The target is a CRM domain-containing protein from the FCB group.

Target sequence, possibly one domain of the protein: MPDRLTASQRAHLRSLAHDQDPLIHVGKEGLTEAVEQAIAEAFNTRELVTIRVLDNAPRDVRDLAEAVAGALDDVRVVETRGGTALLYRPHPDDPEITLPEAATN

Starting minibinder sequence: SLEAFVEEAARVILRAIREAGGGGLSEEEAKSILRVLFAATSELEEVLEFIRENPESYARQFRDMARRARRR

Structure prediction before any mutation:
């Protein structure tokens, strides 16, 4: 069961989320249960979520995005850029996004 | 207060919905989403300002979230 996204899959997800403004903002409190819950609830209604990590947050964007992915089921970090991170979780019963197949063996 | 930020952000988003031709998001649905988002941070003014600067983007996102939430 592969659990990593290929480069082409990440590029596809980036393209779908190109102009998606951040939905959840993480500030000086860092990764709290309220932040985890907000992200988890967003994933109930969408498969791509962009978060913004503010300058006053206690962790950088990569570390925080990886912590979110570790705390929630089936969430993967697609990319980080500046202070934002793009997160992906397919809907378990009704996936909306079709990923390109791995291009090589 | 958190509820004051929720009410102001909802006004911004619902106005954007009406200006785009209306429909697909009730006041209650918008406030429900906003309460979760504002509970996630103490940076309430920053979040509100981001919504004010990008009202159509948030309107589109909220409408899609509300539609998905109504499915069984």

Every structure and every effect on binding described here comes from computation, and none has been measured.

## Variant 1: positions 40 and 57

The starting design receives arginine in place of Ala40 and threonine in place of Ser57, and predicted affinity falls sharply. Ala40, in helix 2, rests against target Val35, while Ser57, in helix 4, hydrogen-bonds to target Asp21. The variant cannot be placed reliably, so crowding by the long arginine or the branched threonine is only a guess. The starting design remains the current lead.

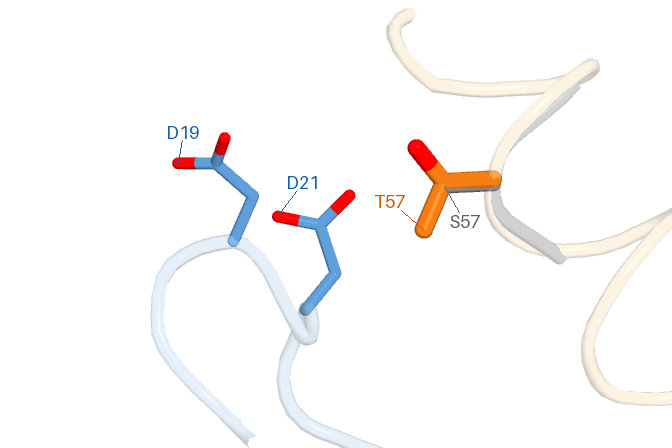
Threonine (orange) in place of Ser57 (gray), overlaid on the earlier pose beside target Asp19 and Asp21 (blue). Throughout, dashed lines are the polar contacts of just the one model drawn; the discussion ignores those that don't recur across predictions.

## Variant 2: positions 37 and 54

With tyrosine in place of both Leu37 and Asn54, the binder underperforms in silico. In helix 2, Leu37 lies against target Leu23 and Ile24; the larger ring keeps Leu23 but trades Ile24 for target Glu41 and Ala42. Loop residue 54 touches target Asp21 either way. Farther off, binder Glu46 loses its salt bridge to target Arg52, suggesting that added bulk shifts the fit. Neither mutation is kept.

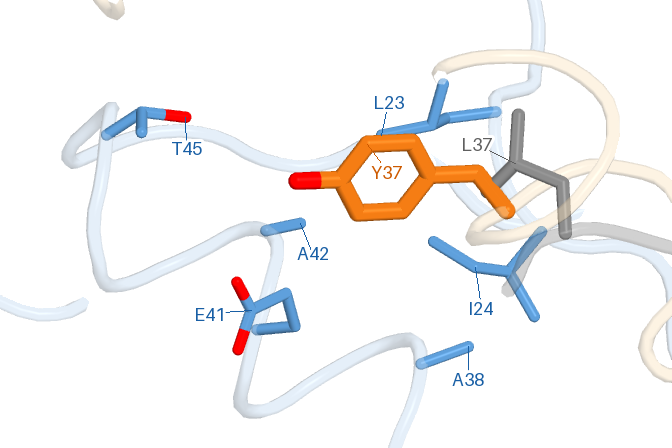
Tyrosine in place of Leu37, with target Leu23, Ile24, Glu41 and Ala42.

## Variant 3: positions 36 and 65

Proline in place of Val36 and aspartate in place of Met65 give a predicted gain. Met65, in helix 4, lies across target Leu23, Ala42, Thr45 and Arg46. Aspartate covers less surface but hydrogen-bonds to that threonine and forms a salt bridge with the arginine, while binder Arg68 and Arg72 gain hydrogen bonds to the target backbone. In helix 2, proline only grazes target Ala38 and Glu41, where valine sat more closely. The new polar contacts seem the likelier cause, though the mutations are not separated. Both enter the current lead.

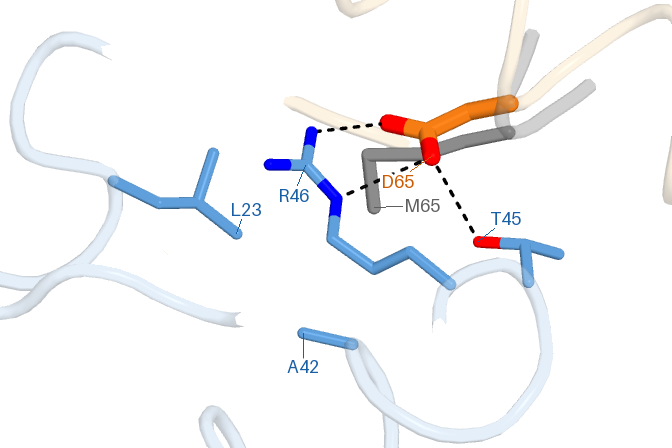
Aspartate in place of Met65, with target Leu23, Ala42, Thr45 and Arg46.

## Variant 4: positions 43 and 61

This variant carries serine in place of Glu43 and leucine in place of Gln61, and it is predicted to bind far worse. In the current lead, loop residue Glu43 meets target Leu54 and Asn56, and Gln61 in helix 4 hydrogen-bonds to target Arg46 and the backbone of target Asp21. A leucine side chain cannot make those bonds, which may matter, but there is no dependable model of the new complex. Both mutations are dropped.

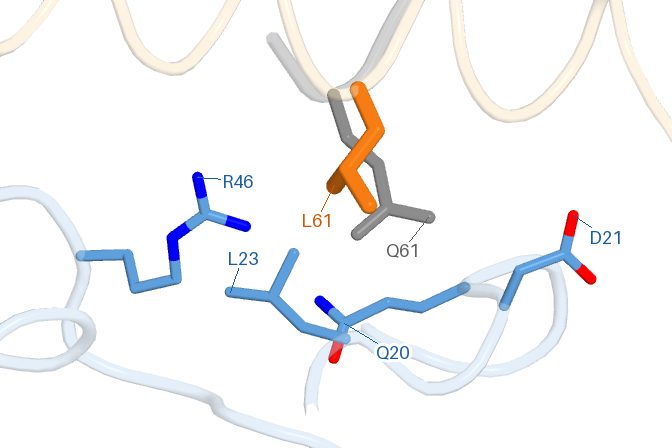
Leucine in place of Gln61, with target Asp21, Leu23 and Arg46.

## Variant 5: positions 43 and 69

Serine in place of Glu43, now with arginine in place of Ala69, brings a large predicted loss. Serine appears too short to keep the hydrogen bond to target Asn56 or close contact with target Leu54. Arg69 settles against target Thr45, but its helix 4 neighbour Arg68 loses its bonds to that residue's backbone and to target Glu96. Either site could be responsible, and the current lead stands.

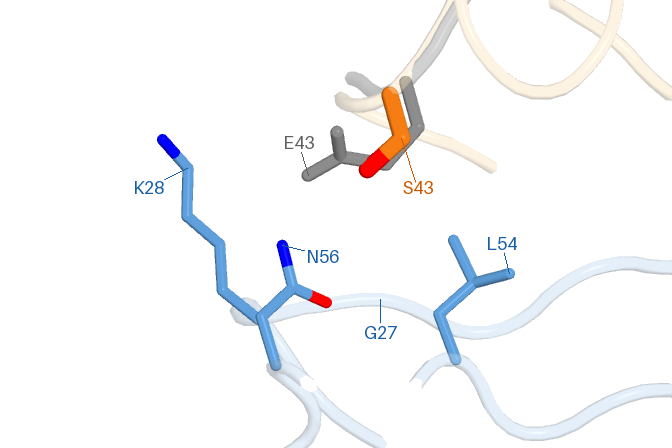
Serine in place of Glu43, with target Gly27, Leu54 and Asn56.

## Variant 6: positions 37 and 68

With glutamate in place of Leu37 and lysine in place of Arg68, predicted binding is greatly reduced. No trustworthy pose emerges, so the explanation rests on the old contacts. Glutamate would bring a charge against the hydrophobic target residues Leu23 and Ile24. Lysine stays positive but may not bridge the target's Thr45 backbone and Glu96 as arginine does. Neither is retained.

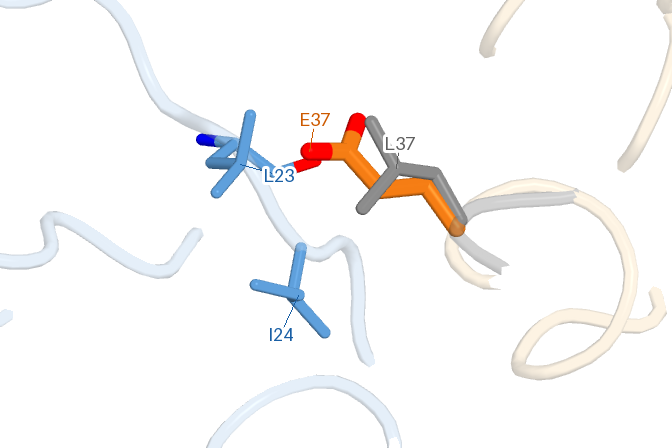
Glutamate in place of Leu37, overlaid on the earlier pose beside target Leu23 and Ile24.

## Variant 7: positions 62 and 69

Helix 4 takes histidine in place of Phe62 and isoleucine in place of Ala69, and the variant underperforms heavily in silico. Phe62 only brushes target Leu23 and Arg46, as Ala69 does target Thr45. Such light contacts do not explain the loss, and the variant's placement is uncertain. Phe62 might support the binder's own fold. The current lead is unchanged.

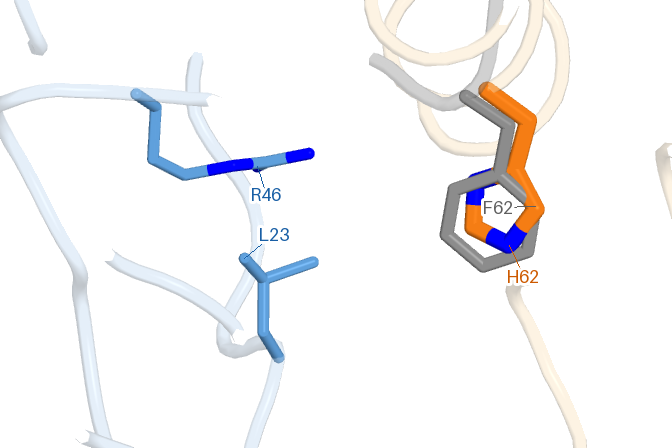
Histidine in place of Phe62, with target Leu23 and Arg46.

## Variant 8: positions 37 and 50

With isoleucine in place of Leu37 and tyrosine in place of Phe50, predicted affinity rises. Isoleucine keeps a hydrophobic contact with target Leu23 while giving up target Ile24. In helix 3, tyrosine lies against target Pro22, His25 and Arg52, just as phenylalanine does. Both mutations preserve the character of their sites, but no new contact accounts for the gain. The pair is carried forward in the current lead.

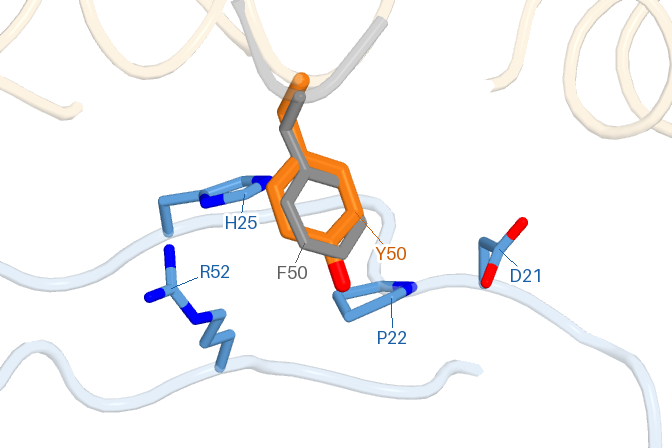
Tyrosine in place of Phe50, with target Pro22, His25 and Arg52.

## Variant 9: positions 36 and 54

Lysine in place of Pro36 and phenylalanine in place of Asn54 produce a large predicted loss. In the current lead, Pro36 rests on target Ala38 and Glu41; lysine keeps only the glutamate contact, without forming a salt bridge. Phe54 sits more firmly on target Asp21 than asparagine does. Meanwhile, binder Ser42 and Glu43 lose their hydrogen bonds to target Glu29 and Asn56, so a displaced loop may be the cost. Both mutations are discarded.

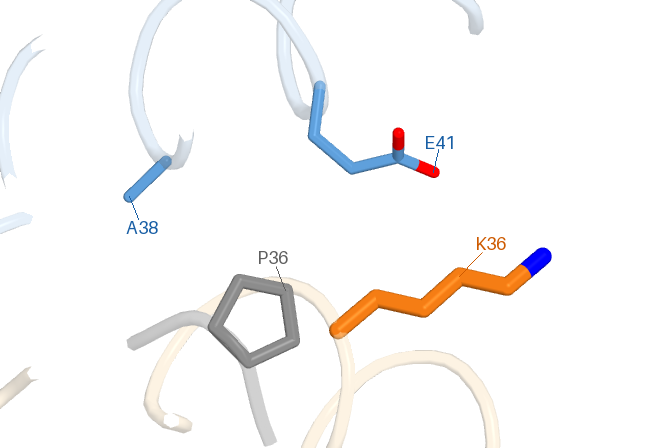
Lysine in place of Pro36, with target Ala38 and Glu41.

## Variant 10: positions 42 and 65

Given asparagine in place of Ser42 and glutamine in place of Asp65, the binder is predicted to bind much worse. In the loop, asparagine preserves serine's hydrogen bond to target Glu29. Gln65 hydrogen-bonds to target Thr45 and Arg46 but, being neutral, gives up the salt bridge. This suggests that charge matters at position 65, although the loop mutation may contribute. Neither is adopted.

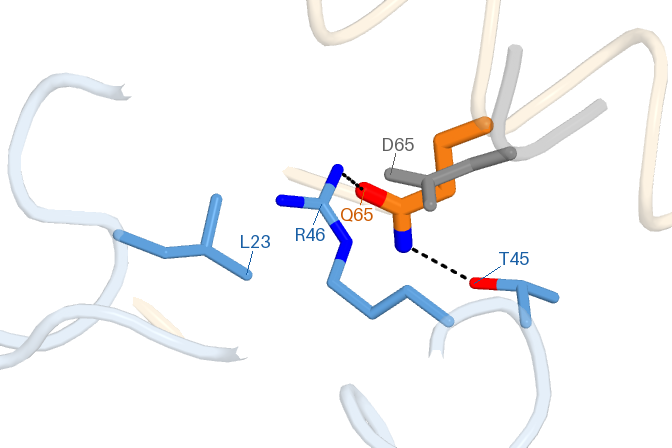
Glutamine in place of Asp65, with target Leu23, Thr45 and Arg46.

## Variant 11: positions 43 and 65

Next come glutamine in place of Glu43 and histidine in place of Asp65, and predicted affinity falls steeply. Gln43 retains the contacts with target Leu54 and Asn56 and adds a hydrogen bond to the backbone of target Lys28. His65 still bonds to target Thr45 but has no salt bridge to target Arg46, and binder Tyr58 loses its packing against target Asp21 and Pro22. The helix 4 losses plausibly outweigh the additions, and the current lead stays.

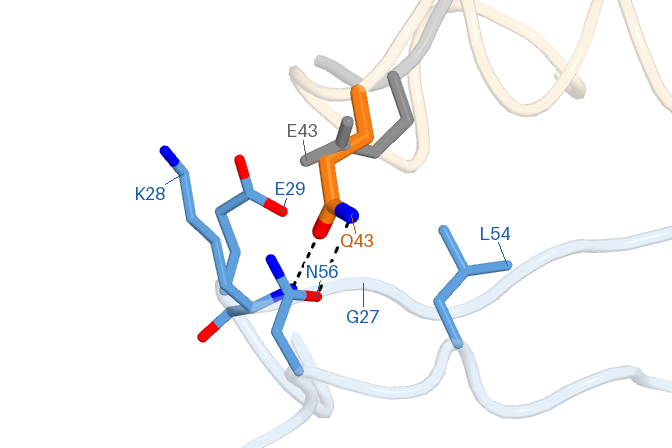
Glutamine in place of Glu43, with target Lys28, Glu29, Leu54 and Asn56.

## Variant 12: positions 68 and 69

With tyrosine in place of Arg68 and asparagine in place of Ala69, predicted binding is reduced. The ring lies against target Thr45 and His91 but replaces neither arginine's hydrogen bond to the Thr45 backbone nor its salt bridge to target Glu96. Binder Arg71 also loses its pairing with target Asp94, while residue 69 stays marginal. This acidic stretch of the target seems to prefer a positive partner. Neither mutation goes forward.

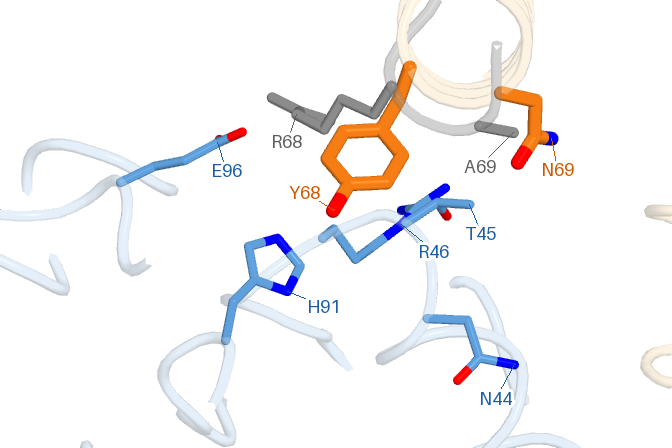
Tyrosine in place of Arg68 and asparagine in place of Ala69, with target Thr45, His91 and Glu96.

## Variant 13: positions 42 and 65

A variant with glycine in place of Ser42 and leucine in place of Asp65 underperforms by a wide margin in silico. Glycine has no hydroxyl to bond with target Glu29 and may loosen the loop. Leucine touches target Leu23 and Arg46 but makes neither of aspartate's polar bonds. New hydrogen bonds from binder Thr41 and Glu43 to the target backbone apparently do not compensate, and the variant is set aside.

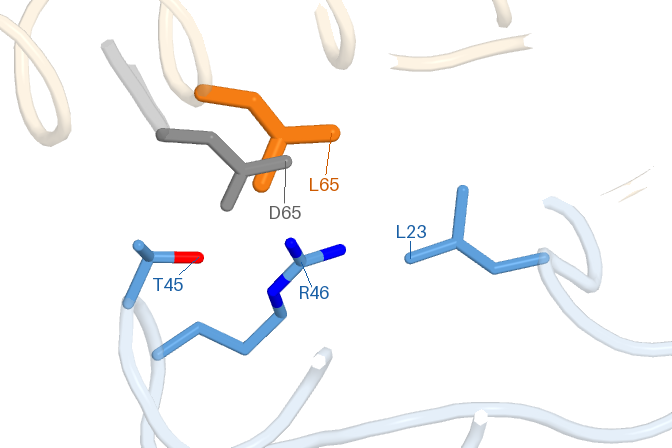
Leucine in place of Asp65, with target Leu23, Thr45 and Arg46.

## Variant 14: positions 36 and 65

Valine in place of Pro36 and methionine in place of Asp65 restore two starting residues, at a predicted loss. Valine contacts target Ala38 but, unlike proline, not target Glu41. Methionine regains target Leu23 at the expense of the hydrogen bond to target Thr45 and the salt bridge to target Arg46. The pair from variant 3 thus still appears useful alongside binder Ile37 and Tyr50, and it stays.

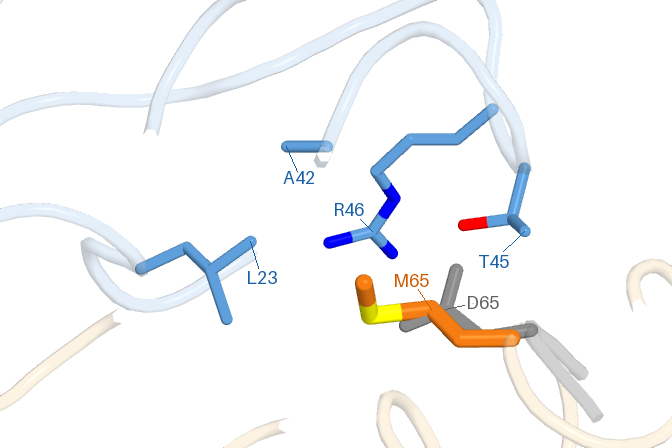
Methionine in place of Asp65, with target Leu23, Ala42, Thr45 and Arg46.

## Variant 15: positions 2 and 53

With arginine in place of both Leu2 and Glu53, the variant outperforms the current lead in silico. The sites lie in helices 1 and 3, and neither touches the target consistently before or after, so contacts do not explain the result. The binder becomes more positive, which might suit the target's acidic residues at long range, or its fold may benefit. Both arginines join the current lead.

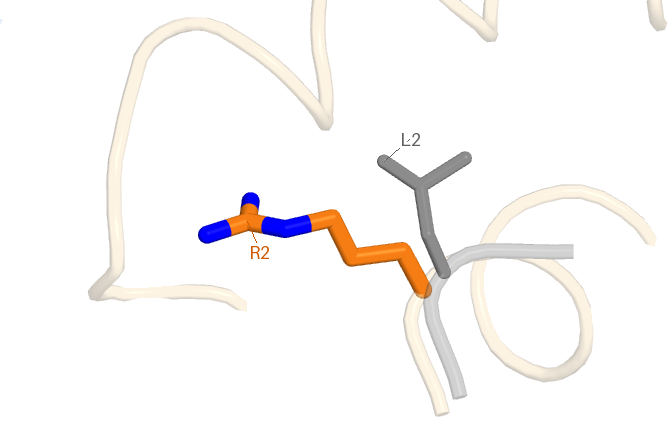
Arginine in place of Leu2, with no target residue near enough to draw.

## Variant 16: positions 36 and 65

Valine in place of Pro36 and methionine in place of Asp65 return on this new background, and predicted affinity falls. Valine again misses target Glu41, and methionine exchanges the polar bonds to target Thr45 and Arg46 for nonpolar contact. Binder Arg68 and Arg72 also lose their hydrogen bonds to the backbone of target Thr45 and Asn44, hinting that the Pro36 and Asp65 pair helps seat the binder's C-terminal end. That pair is retained.

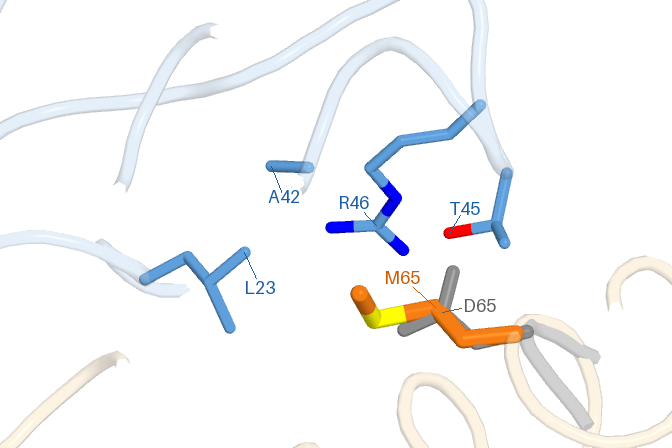
Methionine in place of Asp65, beside target Leu23, Ala42, Thr45 and Arg46.

## Variant 17: positions 46 and 61

With asparagine in place of Glu46 and valine in place of Gln61, predicted binding is severely reduced. Glu46, in helix 3, forms a salt bridge with target Arg52 and leans on target Leu54; neutral asparagine cannot supply that charge. Valine cannot reproduce the hydrogen bonds from Gln61 to the target's Asp21 backbone and Arg46, and it is less suited to a helix. These remain inferences, since the variant finds no convincing pose. Neither mutation is kept.

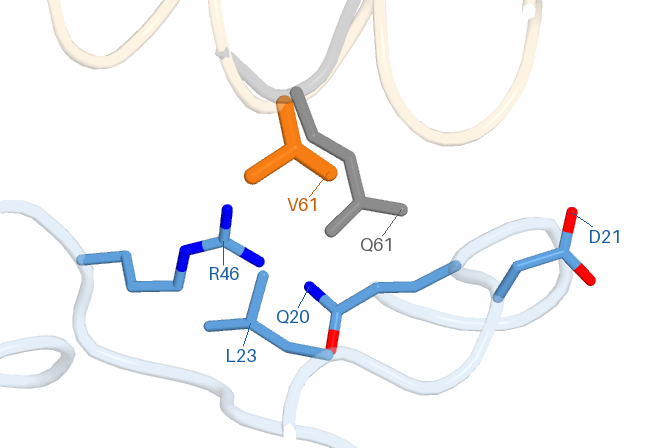
Valine in place of Gln61, overlaid on the earlier pose beside target Asp21, Leu23 and Arg46.

## The final design

Variant 15 is the best overall and is predicted to bind far better than the starting design. It carries arginine in place of Leu2 and Glu53, proline in place of Val36, isoleucine in place of Leu37, tyrosine in place of Phe50 and aspartate in place of Met65.

Final sequence: SREAFVEEAARVILRAIREAGGGGLSEEEAKSILRPIFAATSELEEVLEYIRRNPESYARQFRDDARRARRR

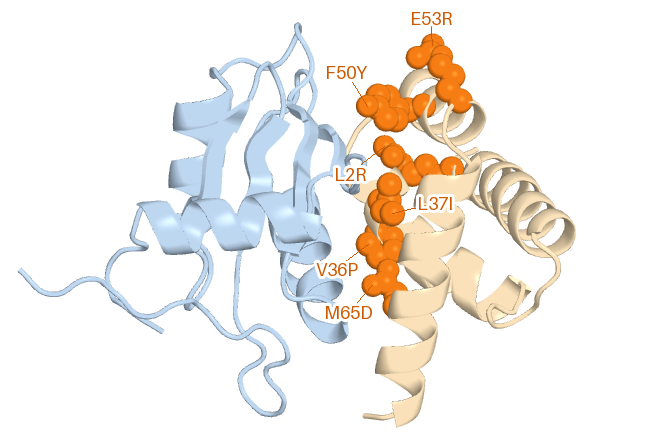
The final complex, with the target in pale blue, the binder in pale orange and the side chains that differ from the start as orange spheres.

## What this target wants from a binder

The predictions favor a hydrophobic and aromatic centre bordered by well-matched polar groups, although mutations always come in pairs here, so single-position preferences are inferred. At the centre, binder position 37 suits an aliphatic side chain against target Leu23, and positions 50 and 58 place aromatic rings around target Pro22. Compact binder residues complete the surface: Pro36 on target Ala38 and Glu41, Ala40 on target Val35, and Val47 on target His25.

Along helix 4, the best-supported preference is aspartate at 65, facing target Thr45 and Arg46, in combination with Pro36. The favored design also has serine at 57 for target Asp21, glutamine at 61 to link target Asp21 and Arg46, and arginines at 68 and 72 for target Glu96 and Asp94. On the other flank, binder Ser42, Glu43 and Glu46 bond to target Glu29, Asn56 and Arg52, respectively. Arginines at binder positions 2 and 53 are jointly favored without steady contact.

The predictions argue against neutral residues at binder positions 46, 65 and 68, a nonpolar residue at 61, and shorter side chains at 42 or 43. They also disfavor an acid or a large ring at 37, long basic residues at 36 or 40, and added bulk at 54 or 69. Extra contacts seem to offer little when they come at the cost of existing salt bridges and hydrogen bonds.